Student: The target is an HTH hxlR-type domain-containing protein from unclassified Haladaptatus.

Target sequence: MFDFFGKSHMMMLGGMFAKSQSPWRFNEIRDETELSQTTLSTRLTELVEENLIVRRSYDEIPPRVEYEATQKLRNFGPIFKDLLAWWQEID

Starting binder: SDEEEIVNQFKKSFIGRAMSKSLIKEVYKEVKKENPGATREEVIVRMFAKLALLAANNPEISKKLGLDESKKAFLRLLAKDLLEQLEEMSQ

Predicted starting complex, target first:
Amino acid sequence: MFDFFGKSHMMMLGGMFAKSQSPWRFNEIRDETELSQTTLSTRLTELVEENLIVRRSYDEIPPRVEYEATQKLRNFGPIFKDLLAWWQEID
Amino acid sequence: SDEEEIVNQFKKSFIGRAMSKSLIKEVYKEVKKENPGATREEVIVRMFAKLALLAANNPEISKKLGLDESKKAFLRLLAKDLLEQLEEMSQ
């Protein structure tokens, strides 16, 4: 069985954020997903623009930037489960 | 046949259960016509993207599936992401 949905950028990020109870730093997301910096930046921007995640910048030296799921994204839980279960049963 | 098998699999999915088998068959035929050398995996991914966009953009289907604006936005992003990744694989 090919794992195209499991490796989809939006499935990985959506699932990761929806399951997490705490925010993520950019490099933590990059390490977890193994996405390039450019690809990850683009996908995070798209998710922020749709209010599915929120980006917060804190006044520290150096500045700390974090990303966290909104409740809107957390409400996708049943859809994520359904899509993954369905995908695993193809073939 | 592959067509019947794939159509039935989509009918079981979250998205496909709000759609008739004849609509899903039409999408299958369209994908095969547009992509005559496509693998089974590629056909399934392209069908999913088309059906996800239909669900997000058709108000009657969206209502039947309980899709609010954030769920529609995510489905559009997911469909876009899947198609982009398919194009990257073919380069």
């Amino acid at each position: 069985m090919f794992d195209f949905f499991g490796k989809s950028h939006m499935m990985m990020l959506g699932g990761m954020f929806a399951k997490s109870q705490s925010p993520w730093r950019f490099n933590e997301i990059r390490d977890e997903t193994e996405l390039s910096q450019t690809t990850l930046s683009t996908r995070l921007t798209e998710l922020v623009e749709e209010n599915l995640i929120v980006r917060r910048s804190y006044d520290e030296i150096p500045p700390r930037v974090e990303y966290e799921a909104t409740q809107k994204l957390r409400n996708f839980g049943p859809i994520f489960k359904d899509l993954l279960a369905w995908w695993q049963e193809i073939d | 046949s592959d067509e019947e098998e794939i159509v039935n699999q989509f009918k079981k999915s979250f998205i496909g259960r709000a759609m008739s088998k004849s609509l899903i068959k039409e999408v299958y035929k369209e994908v095969k016509k547009e992509n005559p050398g496509a693998t089974r995996e590629e056909v399934i991914v392209r069908m999913f993207a088309k059906l996800a966009l239909l669900a997000a953009n058709n108000p009657e289907i969206s209502k039947k599936l309980g899709l609010d604006e954030s769920k529609k936005a995510f489905l559009r992003l997911l469909a876009k992401d899947l198609l982009e990744q398919l194009e990257e694989m073919s380069q």

Tutor: Every structure and effect on binding here is a computed estimate, presumably reasonable but not measured.

Student: Binder loop residue F14 rests on target I79, and F74 in helix 5 on target M10, G14, L52, F76 and F80. What is the expected effect of F14P+F74M?

Tutor: It is expected to enhance binding, and becomes the working design. P14 meets target D82, L83 and W86, M74 trades target G14 for L47, and binder L75 gains target F76. Proline may brace the loop, or flexible methionine may fit the hydrophobic pocket, but neither replacement can be credited alone.

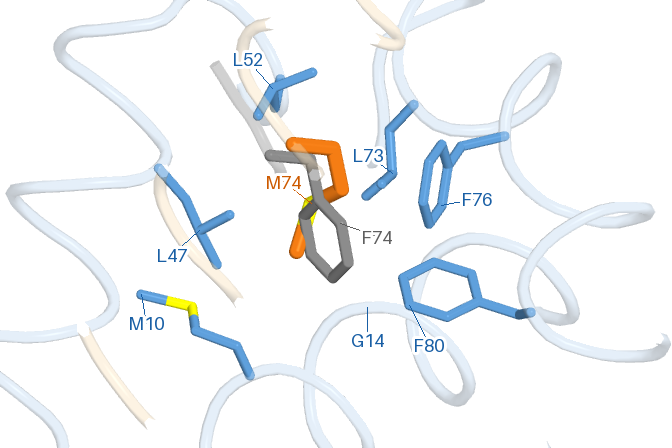
F74M, with the old side chain gray, the new one orange, and target residues including M10, L47 and F76 blue. Here and below, any dashes link polar atoms that lie close in one sampled model; the text goes by what most predictions agree on, which may be fewer bonds.

Student: Binder loop residue L67 only grazes target I79. Does L67S bind better or worse than the working design?

Tutor: Worse; predicted binding drops, so L67 stays. Serine makes no lasting target contact. Losing so faint a touch explains little, though leucine may also support the binder's loop.

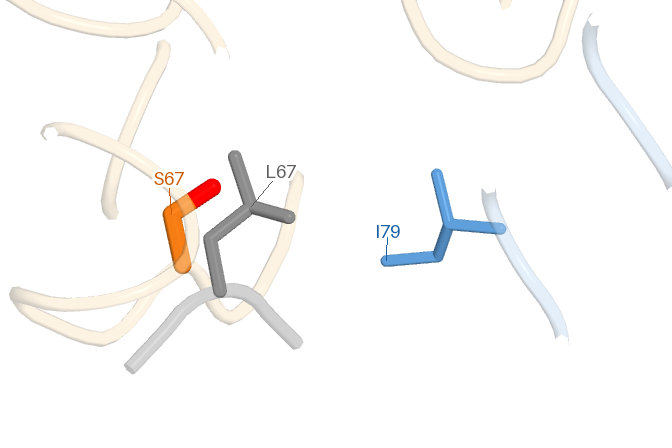
L67S beside target I79.

Student: In binder helix 5, S70 touches target K72 and hydrogen-bonds to its backbone. Q85 does likewise with target H9 and also touches F4. Should S70G+Q85I bind worse?

Tutor: No, it is predicted to bind better, and both replacements carry forward. G70 just brushes target L52 and K72, I85 lies against target F4, and binder D81 now nestles against target S8. Both backbone hydrogen bonds appear dispensable. Isoleucine may suit the aromatic F4, but its effect is not isolated.

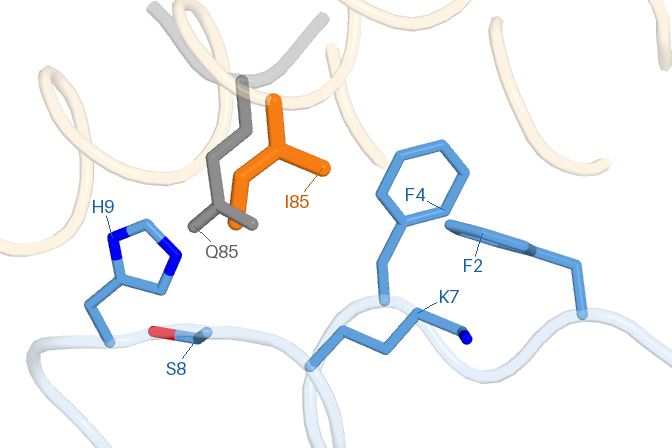
Q85I with target F2, F4, K7, S8 and H9.

Student: Binder A73, in helix 5, sits against target E50. If we introduce A73K, should we expect improvement?

Tutor: No, expect a decline, so A73 stays. Lysine forms a salt bridge and a backbone hydrogen bond with target E50, but approaches the positive target K72, while binder L77 loses target E46. Repulsion and lost packing may outweigh the new bonds.

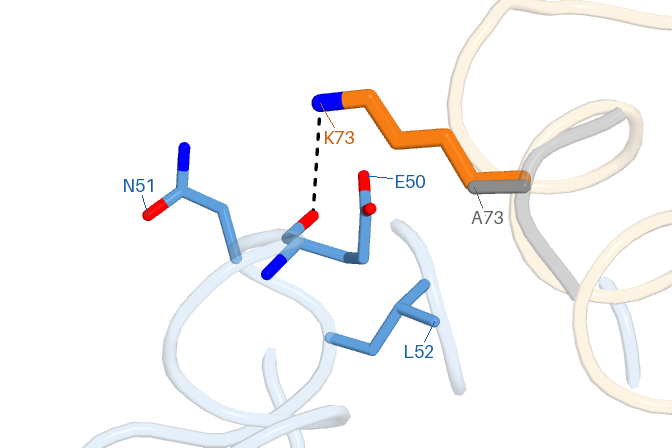
A73K with target E50, N51 and L52.

Student: In binder helix 5, K71 lies along target N75, F76 and I79, and M89 touches target F4. What should K71Q+M89E do to binding?

Tutor: It is expected to have no real effect, so neither is kept. Those contacts persist, Q71 and binder D68 hydrogen-bond to target N75, and E89 pairs with target K7. However, binder M74 loses target L52 and F80, perhaps cancelling the polar gains.

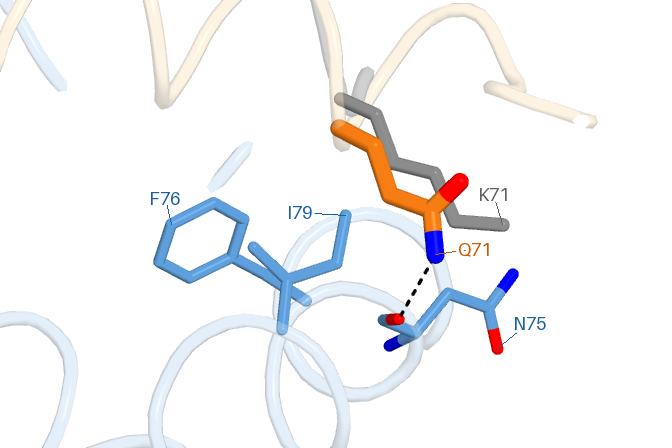
K71Q with target N75, F76 and I79.

Student: Binder L75, in helix 5, leans on target F76. Is the L75N variant better or worse?

Tutor: Far worse in predicted binding, so L75 stays. The variant cannot be placed reliably on the target, leaving its contacts unknown. A polar amide probably suits this hydrophobic spot poorly, and may also weaken the helix.

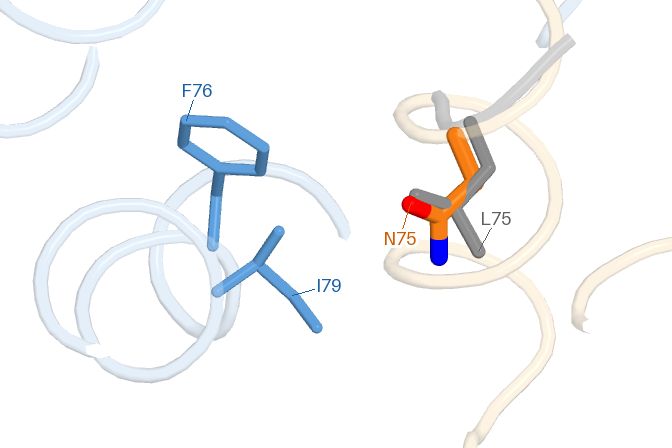
L75N with target F76 and I79.

Student: Binder Q9, in helix 1, hydrogen-bonds through its backbone to target W86, and M74 contacts target M10, L52, F76 and F80. Should Q9F+M74F bind worse?

Tutor: No, it is predicted to be about the same, and the working design stands. F9 keeps the bond and adds packing against target W86 and I90. F74 gains target G14, L47 and L73 but loses F80. The pocket seems to accept either hydrophobic residue, although the two replacements could offset each other.

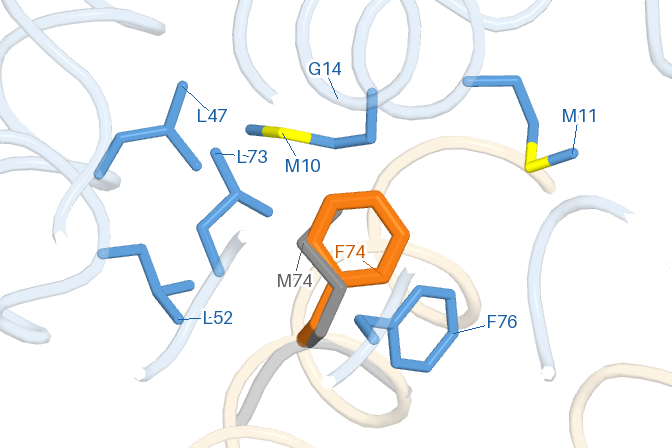
M74F among target residues including M10, G14, L47, L73 and F76.

Student: Binder L51, in helix 3, has no persistent target contact. Should we expect L51S to help?

Tutor: Yes, improvement is expected, and it joins the working design. Serine also stays off the target. Elsewhere, binder R17 gains a salt bridge to target D82, and binder E41 and E42 reach target W87 and F4 respectively, while binder D81 loses a hydrogen bond to target H9. The effect looks indirect, perhaps a shift in how the helices settle.

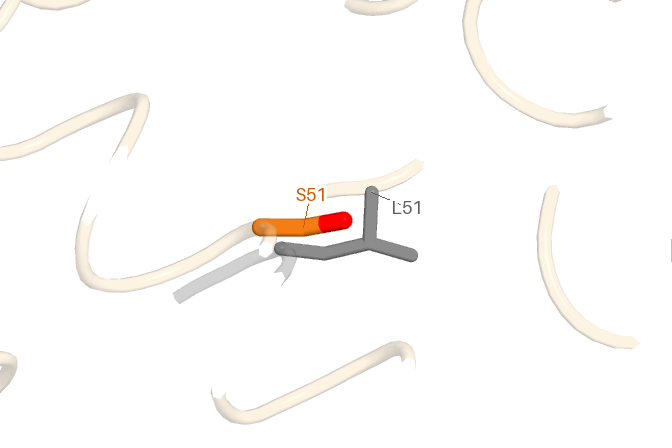
L51S, with no target residue near enough to draw.

Student: Binder loop residue D68 skims target N75, and E84 in helix 5 forms a salt bridge with target R43. What is expected of D68N+E84L?

Tutor: It is expected to diminish binding, so neither is kept. N68 still skims target N75, but L84 has no stable partner. The lost salt bridge is a plausible cause, though the replacements are not separated.

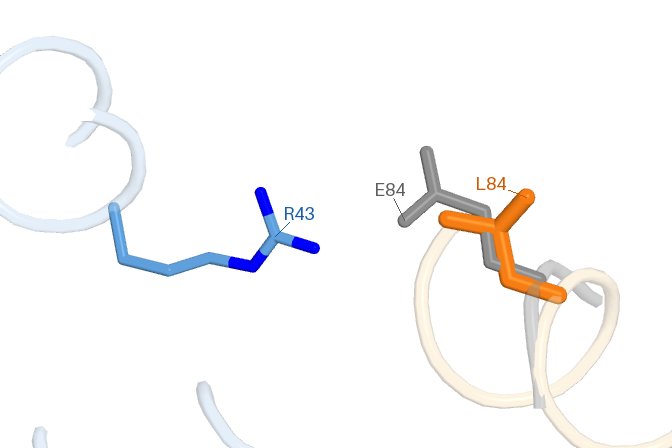
E84L beside target R43.

Student: Binder Q9 now touches target I90 besides bonding to W86, and L86 in helix 5 touches target F4. Is Q9L+L86Y better or worse?

Tutor: Worse; modelled binding drops, so both are discarded. Each new residue keeps those contacts. Binder L82 and I85 gain target S8 and H9 respectively, while binder E42 loses target F4. These contacts do not clearly explain the decline.

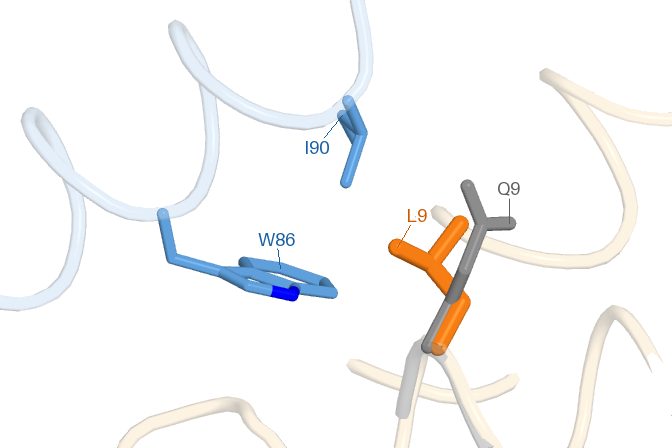
Q9L with target W86 and I90.

Student: Binder loop residue S13 rests against target W86. Should S13D bind worse than the working design?

Tutor: Yes, it is predicted to be far worse, so S13 stays. Aspartate still touches target W86, but binder E41 loses target W87. Placing a charge against this hydrophobic surface may be costly.

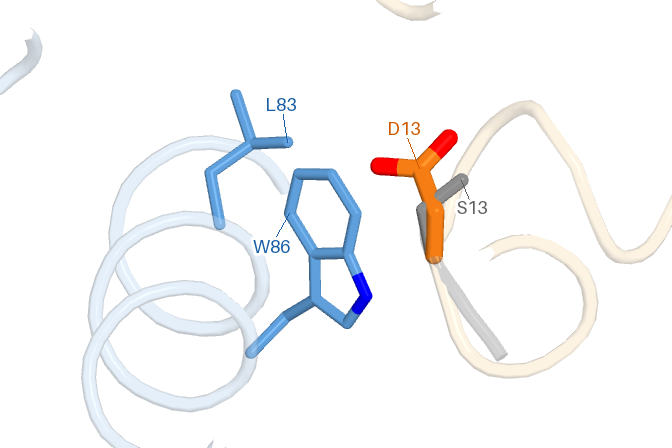
S13D with target L83 and W86.

Student: If we introduce the uncharged S13Q at that same contact with target W86, should we expect improvement?

Tutor: No, expect a large decline, and serine stays again. Glutamine also touches target W86, so the contacts offer no explanation. Charge cannot account for both results; the site may need a small side chain.

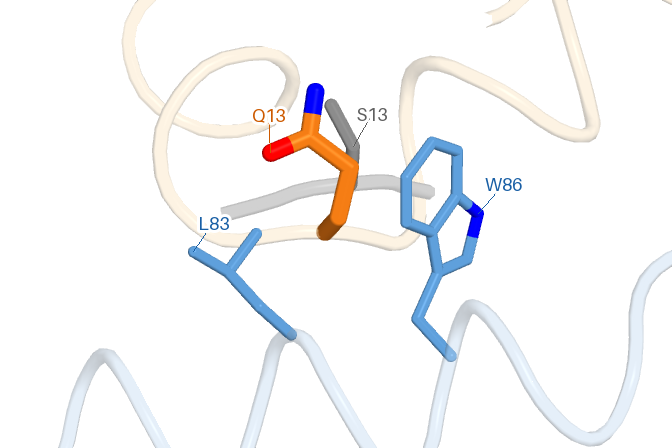
S13Q with target L83 and W86.

Student: Binder D81, in helix 5, sits against target S8, H9 and M10. It hydrogen-bonds to S8 and the backbone of the other two, and pairs with target R43. What is the expected effect of D81E?

Tutor: It is expected to diminish binding greatly, so D81 stays. Glutamate makes all the same contacts, which leaves the loss unexplained. Its extra methylene may strain a polar network spaced for aspartate.

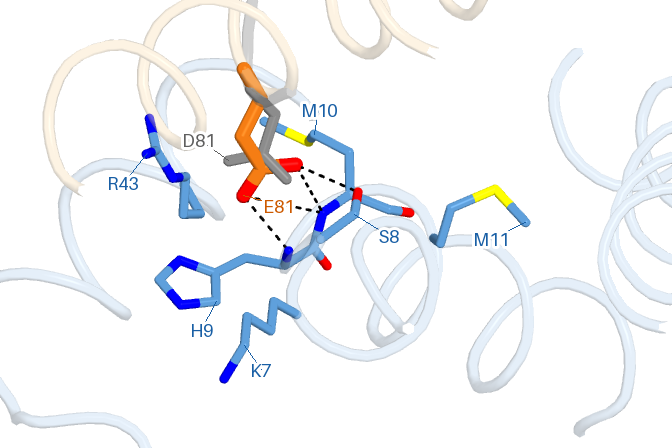
D81E with target residues including S8, H9, M10 and R43.

Student: Binder S13 touches target W86, and K71 touches target N75, F76 and I79. Does S13Y+K71T bind better or worse?

Tutor: Much worse in the prediction, so neither is kept. Y13 adds target L83, T71 loses target N75, and binder D68 hydrogen-bonds to N75. Binder P14, R17 and E41 lose their links to target L83, D82 and W87 respectively. Tyrosine may crowd the loop, consistent with the other larger residues there, but T71 could contribute.

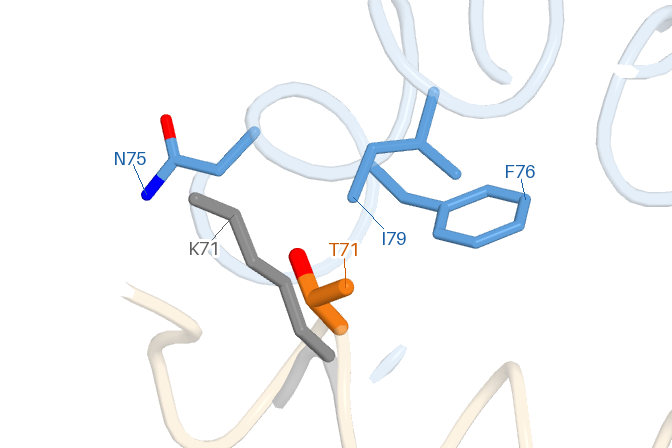
K71T with target N75, F76 and I79.

Student: In binder helix 5, L77 covers target M10 and E46, and M89 meets target F2 and F4. Should L77S+M89I bind worse?

Tutor: Yes, it is predicted to be far worse, and the working design stands. No dependable bound arrangement emerges, so new contacts cannot be assigned. Serine may remove hydrophobic cover from target M10, or branched isoleucine may fit poorly.

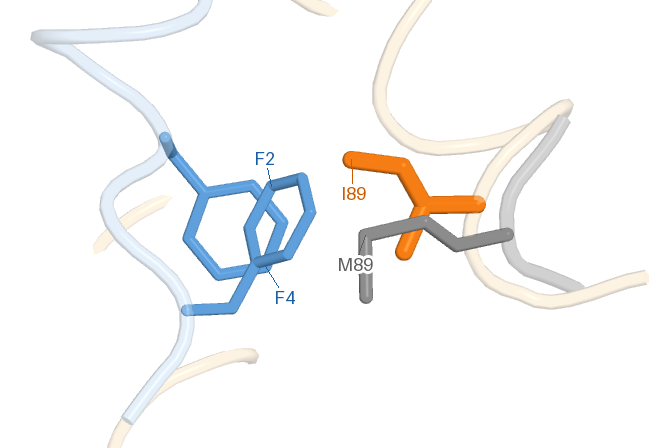
M89I with target F2 and F4, the variant laid onto the working design's pose.

Student: Binder D68 makes only glancing contact with target N75. Should we expect D68E to improve things?

Tutor: No, expect no meaningful change, so D68 stays. Glutamate touches target N75 just as lightly, while binder L77 loses target E46. This loop position probably contributes little directly.

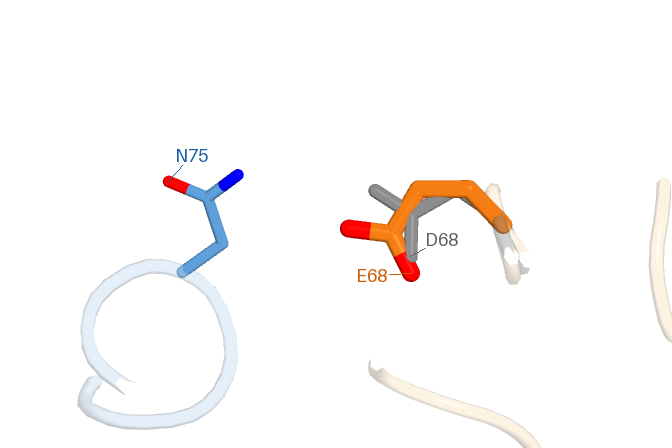
D68E beside target N75.

Student: Which design is best overall?

Tutor: The one carrying F14P+L51S+S70G+F74M+Q85I. It is predicted to bind far better than the start, with a confidently modelled interface.

Final binder: SDEEEIVNQFKKSPIGRAMSKSLIKEVYKEVKKENPGATREEVIVRMFAKSALLAANNPEISKKLGLDEGKKAMLRLLAKDLLEILEEMSQ

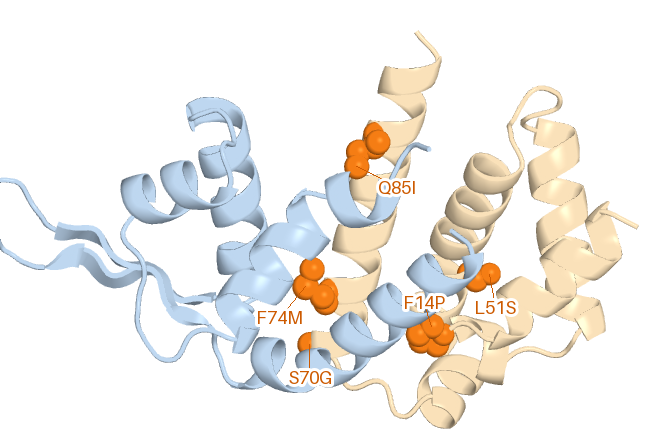
The final complex, with the target pale blue, the binder pale orange, and side chains that differ from the start as orange spheres.

Student: What does this target want from a binder?

Tutor: The predictions favor a hydrophobic face on binder helix 5. M74, L75, L77 and L78 cover the patch around target M10, M11 and F76, while binder L82, I85, L86 and M89 gather around target F4. They also favor acids facing target R43: aspartate rather than glutamate at binder position 81, and probably glutamate at 84.

Near target W86, they favor a small serine at binder position 13. Binder P14, G70, M74 and I85 belong to the best design, though each arrives in a pair, whereas S51 helps alone without a steady hold on the target.

They argue against larger residues at binder position 13, lysine at 73 near target K72, and small polar replacements for the leucines at 67, 75 and possibly 77. An added salt bridge or hydrogen bond is not enough by itself to improve predicted binding.